# A minibinder against a DUF7344 protein from Natronoarchaeum

The target is a DUF7344 domain-containing protein from Natronoarchaeum.

Target sequence: MRSRENYATDAVFECLAESARRAVIEVLCDRTTATLDELADAVAEQGDTRGGPADRLVPELHHRHLPKLADAGLVEYDAEGGVVEATERTRAADVVAQSVEQCSLLSPDVDATGGEPVHLD

Starting binder: SPPYYRPPLSEEQIEQFNPFLPGEDVLALLYRPGGRYPALVTRAEKSGRYRVRILDKNHRLLQAETLPPSDSEDEILRQAEEVLEEFERENQ

The predicted pose of the binder on its target:
Amino acid sequence: MRSRENYATDAVFECLAESARRAVIEVLCDRTTATLDELADAVAEQGDTRGGPADRLVPELHHRHLPKLADAGLVEYDAEGGVVEATERTRAADVVAQSVEQCSLLSPDVDATGGEPVHLD
Amino acid sequence: SPPYYRPPLSEEQIEQFNPFLPGEDVLALLYRPGGRYPALVTRAEKSGRYRVRILDKNHRLLQAETLPPSDSEDEILRQAEEVLEEFERENQ
């Protein structure tokens, strides 16, 4: 049964649902602060682009991704100055994203083999 | 150590989860072999109630449920696994 009251806390998961936003969070965990152009370049270097990413990535960051992340408190975005900063929640979001990704990598491709649970202390 | 589906989250990592979900404490991130959906189990600080949130591999929240109260974390984890198993049966 779903709960109606959790939209505010659950909005951060929508922020993590796109790879570009997860890459922003990862970059800011490393750098703490970046200009919009530096962020676009660093995100493009993470190997998920098909070409000239700055032409597309900068407008998408400015108009869609950074406002969404900022509204959730996952970054601070000074759109006038073109500067993005990590918040306390940026690091927490990165840990969550990495932990979920690790679970996906540990999933055996088993439709019926009954693999043993992974003991991950 | 638990006999089930716990990812390699140290106590330090669990403490870092708490700022991500203000007002909640993370109990576990559950993972089932052969399953496709990790599940995050938390406890709300105000009510003390536990919740399970089922995610997909892209971190999208698919379902959230509040679990019956229990004083036993083992029972909470068992209940969360049952929710996840039921979800998987319904979404095959």

The structures and binding outcomes here are all predictions, with no measured affinities behind them.

## Helix 1 and the N-terminal loop

What the binder replacements Q13N and E65S produce is weaker predicted binding. In the starting design, Q13 in helix 1 rests against target V95, while E65 in strand 4 has no consistent partner. The mutant cannot be placed reliably on the target, so we can't say which replacement hurts, and neither is kept.

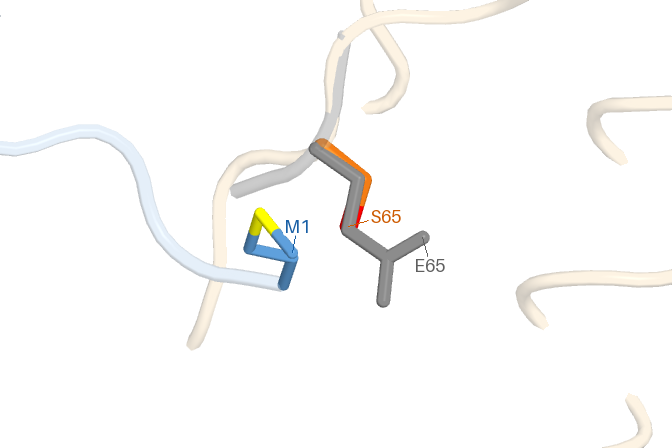
E65S near target M1, with the mutant laid onto the earlier design's pose, the old side chain gray, the new one orange and the target blue. Only one of the repeated predictions is pictured each time, with dashes for its possible hydrogen bonds; only those that persist from model to model count as bonds in the text.

Next is the F17I/E85R mutant, whose modelled binding is stronger than that of the starting design. Isoleucine lies against target V95 and V96 as phenylalanine did, a reasonable match of aliphatic surfaces. Position 85, in helix 2, stays out of contact, and binder G35 loses a backbone hydrogen bond to target S107. The contacts don't explain the gain, and both replacements go forward.

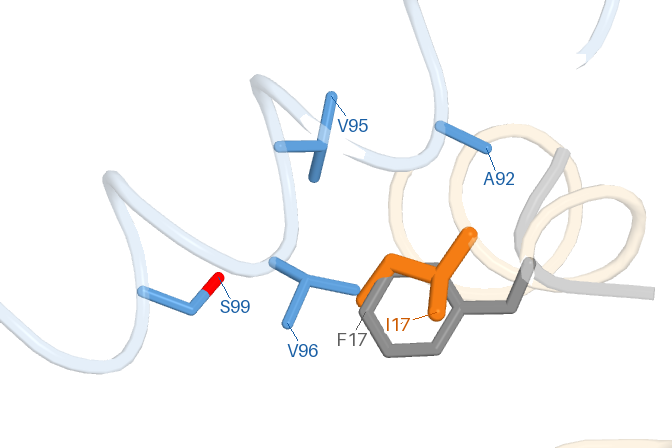
F17I beside target A92, V95, V96 and S99.

The predicted affinity of Y4E, set against the best design so far, comes out even. Neither side chain gives this loop position a steady hold on the target. The binder settles a little differently, gaining contacts with target A92 and V12 while losing others with V95 and D10. Y4 stays.

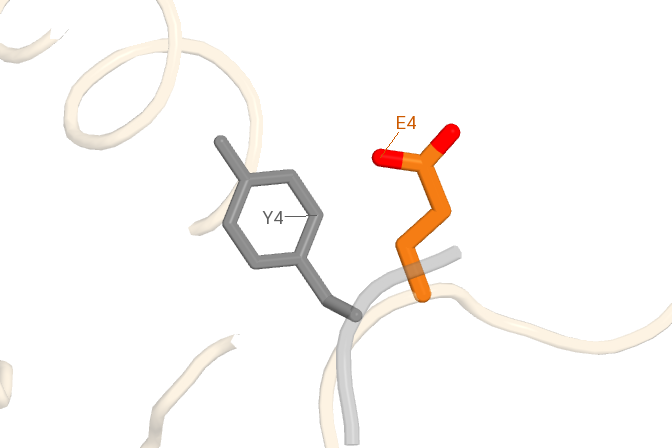
Y4E, with the old binder laid onto the new pose and no target residue near enough to draw.

P7L produces much tighter predicted binding. The loop proline only grazed target C103, whereas leucine reaches S99, Q102 and C103. Alongside it, binder Y5 now lies against target E116 and P117, and binder R6 forms a main-chain hydrogen bond with E116. Probably the larger hydrophobic side chain anchors the loop, and removing the proline ring lets the backbone follow the target's tail. L7 is carried forward.

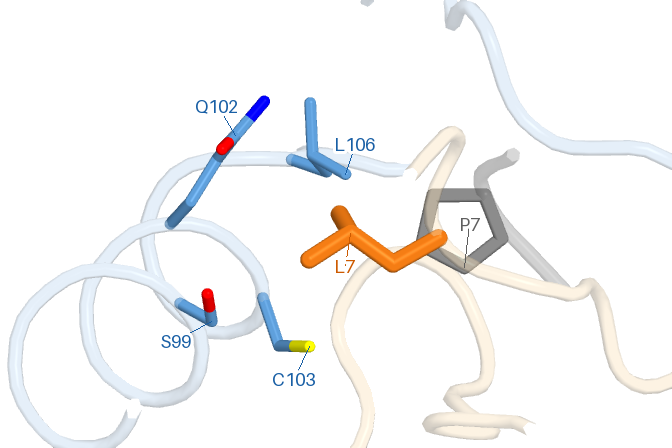
P7L with target S99, Q102, C103 and L106.

## Helix 2, the sheet and nearby loops

For the E81L mutant, computed binding is on par with the best design so far. The helix 2 glutamate brushed target V118 and H119, and leucine meets L120 instead. That is a sensible hydrophobic pairing, but the end of the target chain may be too mobile to reward it. E81 stays.

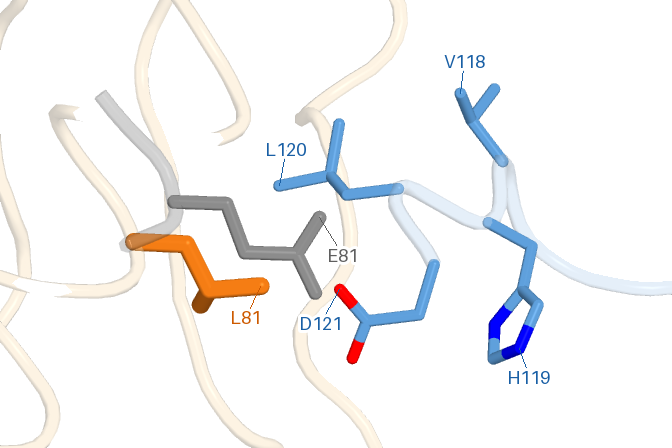
E81L beside the target's tail, from V118 to D121.

The predicted affinity of A44D comes out ahead. Alanine in strand 2 had no regular partner, but aspartate can accept a hydrogen bond, and it makes one with target Y7. Binder E24 also meets Y7, and binder R49 and R51 hydrogen-bond to the backbone of target M1 and E5, though binder L40 leaves target F13. The gain plausibly comes from securing the target's N-terminal segment, and D44 is kept.

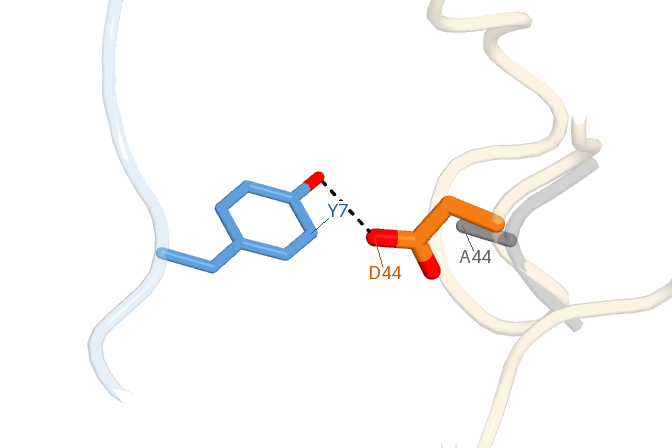
A44D next to target Y7.

Together, L9I and E86K produce far weaker predicted binding. Loop residue L9 loses its light touch on target S99, and lysine in helix 2 gives up the salt bridge that E86 made with target R2. The binder's contacts with target Y7 through E24 and D44 also go, as does the bond from R49 to target M1. A positive charge facing an arginine is a natural suspect, but the replacements are not tested separately. Both are dropped.

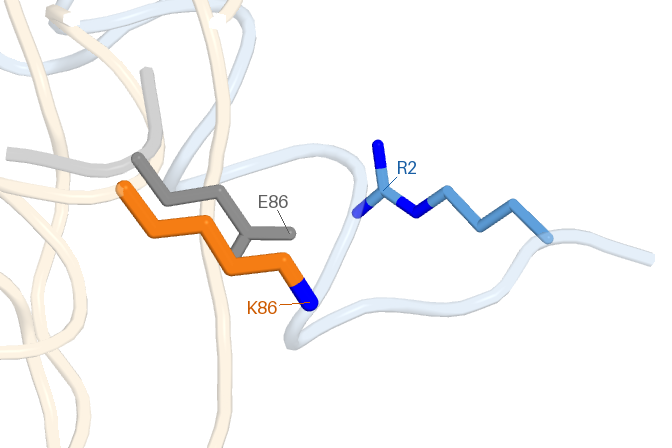
E86K and target R2.

With the L55F mutant, modelled binding is far weaker than that of the best design so far. Both side chains at this strand 3 position touch target F13, and binder L40 regains it too. However, E24 and D44 let go of target Y7, and binder P8 leaves target G115. I suspect the ring is too bulky here and disturbs how the rest of the binder sits. L55 stays.

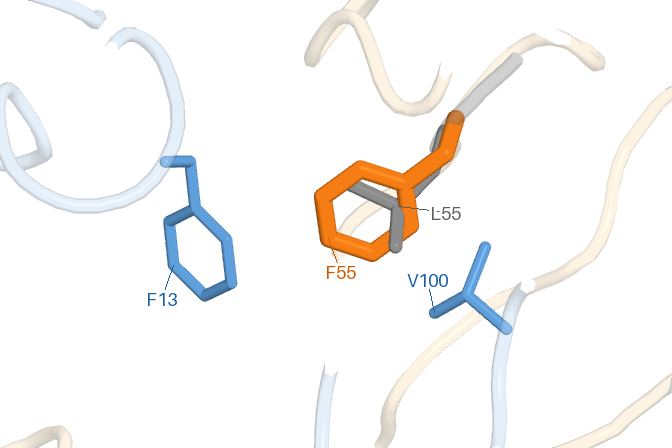
L55F with target F13 and V100.

The computed affinity of R53L comes out level. This strand 3 arginine lay across target D10 and F13 and formed a salt bridge with D10; leucine keeps only F13. Binder L21 moves from target F13 to T9 and V12, and L40 picks up F13. The new contacts may offset the lost charge pair, but R53 is retained.

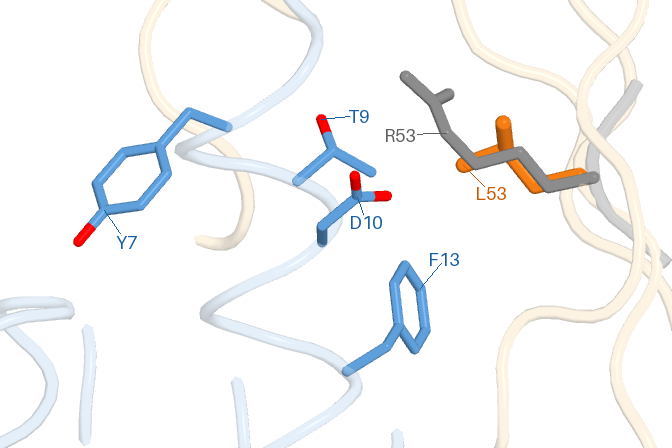
R53L among target Y7, T9, D10 and F13.

L55I produces weaker predicted binding. Isoleucine keeps target F13 and adds V100, yet binder F20 loses its backbone hydrogen bond to target R89, and E24 and D44 again lose Y7. Since both an aromatic ring and a beta-branched isomer do worse, this site seems to need leucine's shape as well as its hydrophobicity. Leucine stays.

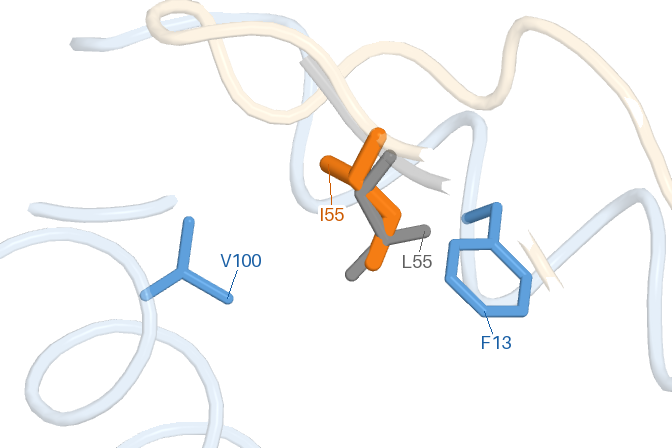
L55I with target F13 and V100.

## Helix 1 and the loops around the sheet

The I17P mutant's predicted binding is far weaker than that of the best design so far. Contact with target V95 and V96 disappears, the binder moves, and its Y4 and Y5 lose their hold on the target's tail. Phenylalanine and isoleucine both fit here, whereas proline lacks the amide hydrogen a helix needs and probably distorts helix 1. It is discarded.

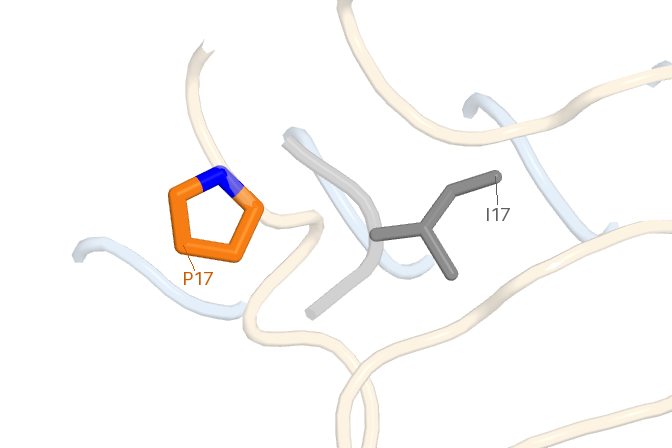
I17P, with the old binder laid onto the new pose and no target residue within drawing range.

The modelled affinity of P19I with H59S comes out ahead, although both positions lose contacts. In helix 1, I19 keeps target A92 but not the backbone hydrogen bond to R89. The loop histidine touched target L16, R22, A97 and V100 and hydrogen-bonded to the A97 backbone; serine keeps only L16.

Elsewhere, binder E12 gains a salt bridge with target R91, and binder Q13 meets target V95 and hydrogen-bonds to S99. Meanwhile I17 leaves target V95 and V96, and L7 leaves S99. Helix 1 appears to reseat itself, but we can't credit either replacement alone. Both go forward.

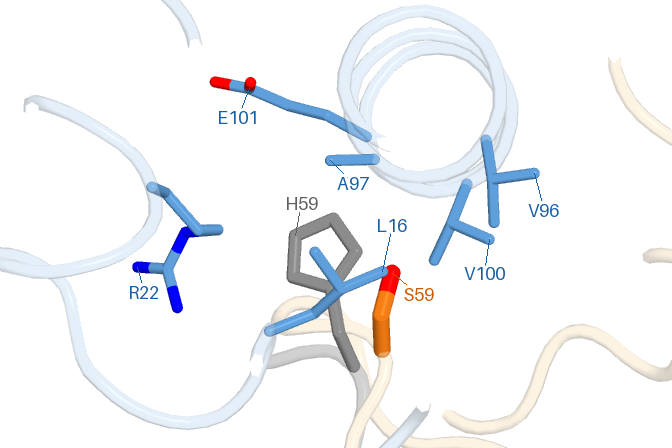
H59S with target L16, R22, V96, A97, V100 and E101.

P38L with L61E leaves predicted binding essentially unaltered. Of these loop residues, L38 keeps target V100 but loses C103, while E61 keeps target F13 and puts a negative charge near D10. The salt bridges from binder R51 to target D10 and from binder R60 to target E14 break. New contacts, including a hydrogen bond from binder Q13 to target Q102, may compensate. Neither replacement is kept.

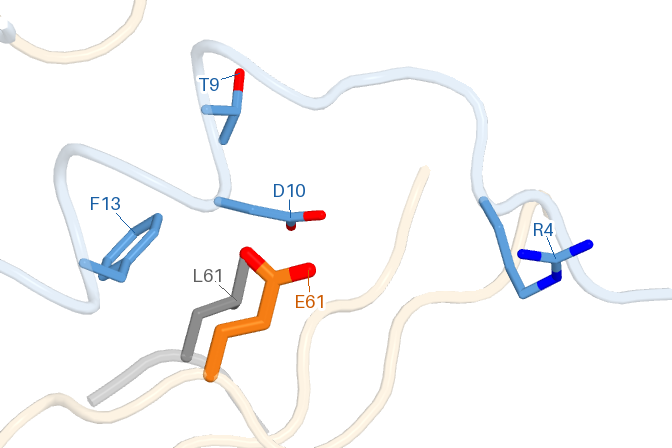
L61E near target R4, T9, D10 and F13.

For the Q16M/P38V mutant, expected binding matches that of the best design so far. Methionine covers target R91, A92 and V95 as glutamine did, but its side chain cannot donate a hydrogen bond to the A92 backbone. Valine, like proline, touches target V100 and C103. Similar size seems to preserve the fit without improving it, so Q16 and P38 stay.

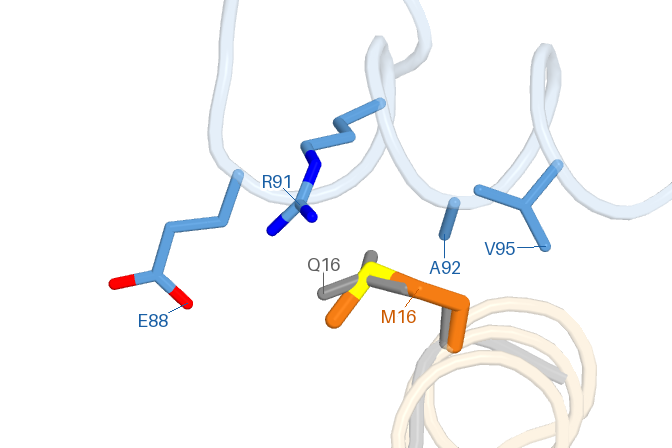
Q16M against target E88, R91, A92 and V95.

## Strands 3 and 4 and their surroundings

The predicted affinity of L62E with R85G comes out even. Neither position, in strand 4 and helix 2 respectively, engages the target before or after, which probably explains the tolerance. Binder E65 gains a salt bridge with target R4, and R51 a hydrogen bond to the target E5 backbone, to no evident benefit. The pair is set aside.

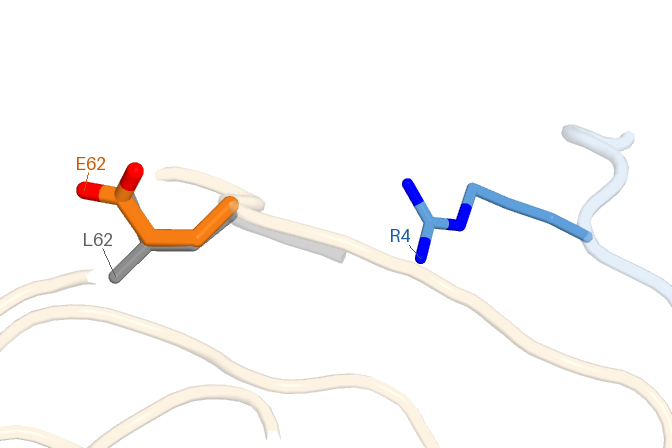
L62E near target R4.

R51Q produces no real change in computed binding. The strand 3 arginine lay against target Y7 and paired with D10, and the shorter, neutral glutamine holds neither. Binder E65 and E86 also lose target R2, and T66 loses target E5, while E81 gains a hydrogen bond to target H119. These exposed polar contacts may be worth little, since water competes for them. R51 remains.

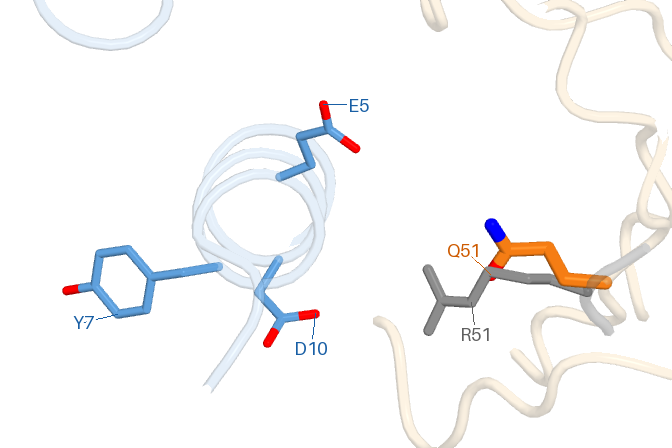
R51Q with target E5, Y7 and D10.

The K57V/T66Y mutant's modelled binding is on par with the best design so far. Valine in the loop settles against target S104, which lysine only skimmed, along with V100 and E101. Tyrosine in strand 4 loses threonine's hydrogen bond to target E5, and the salt bridges to target R2 go again, suggesting that this edge is forgiving. Neither replacement is adopted.

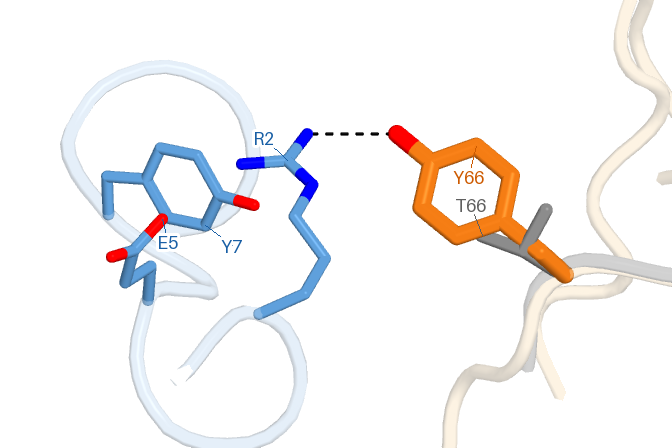
T66Y near target R2, E5 and Y7.

## The whole interface

The best design overall carries P7L, F17I, P19I, A44D, H59S and E85R. It is predicted to bind far better than the starting design, and its modelled interface is confident.

Final binder: SPPYYRLPLSEEQIEQINIFLPGEDVLALLYRPGGRYPALVTRDEKSGRYRVRILDKNSRLLQAETLPPSDSEDEILRQAEEVLREFERENQ

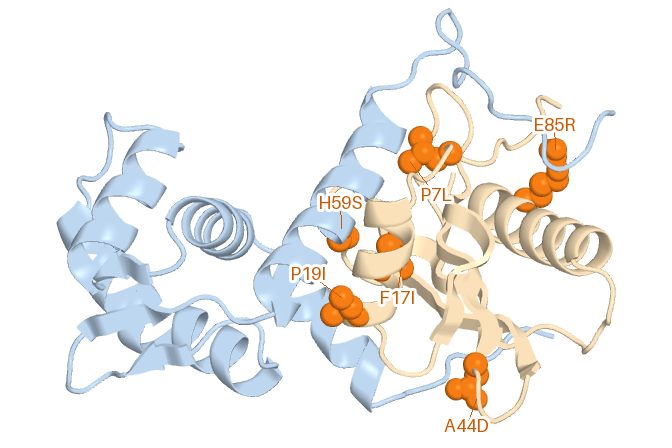
The final complex, with the target pale blue, the binder pale orange and the side chains that differ from the start as orange spheres.

The predictions favor hydrophobic cover for the target's helices. Binder F20, never varied, sits among target V12, F13, L16, A92, A93 and V96, while L21, L55 and L61 gather around target F13. Position 55 does best as leucine. Target C103 is covered by binder L7, L29, Y31 and P38, and leucine in place of proline at 7 is the largest gain from a single replacement. It comes with main-chain pairing between the binder's N-terminal loop and the target's tail.

Around this core, binder E12, Q13 and Q16 supply charge and hydrogen bonding along target R91 to S99, with I19 and S59 favored as a pair. Aspartate is preferred to alanine at 44, although its bond to target Y7 is no longer evident in the final model. Binder arginines face target D10 and E14, and binder glutamates face target R2, but several of these salt bridges can be lost without a predicted penalty.

The predictions argue against proline at 17, phenylalanine or isoleucine at 55, and the combinations L9I/E86K and Q13N/E65S. Above all, they favor side chains that suit the local shape and leave the rest of the binder well seated.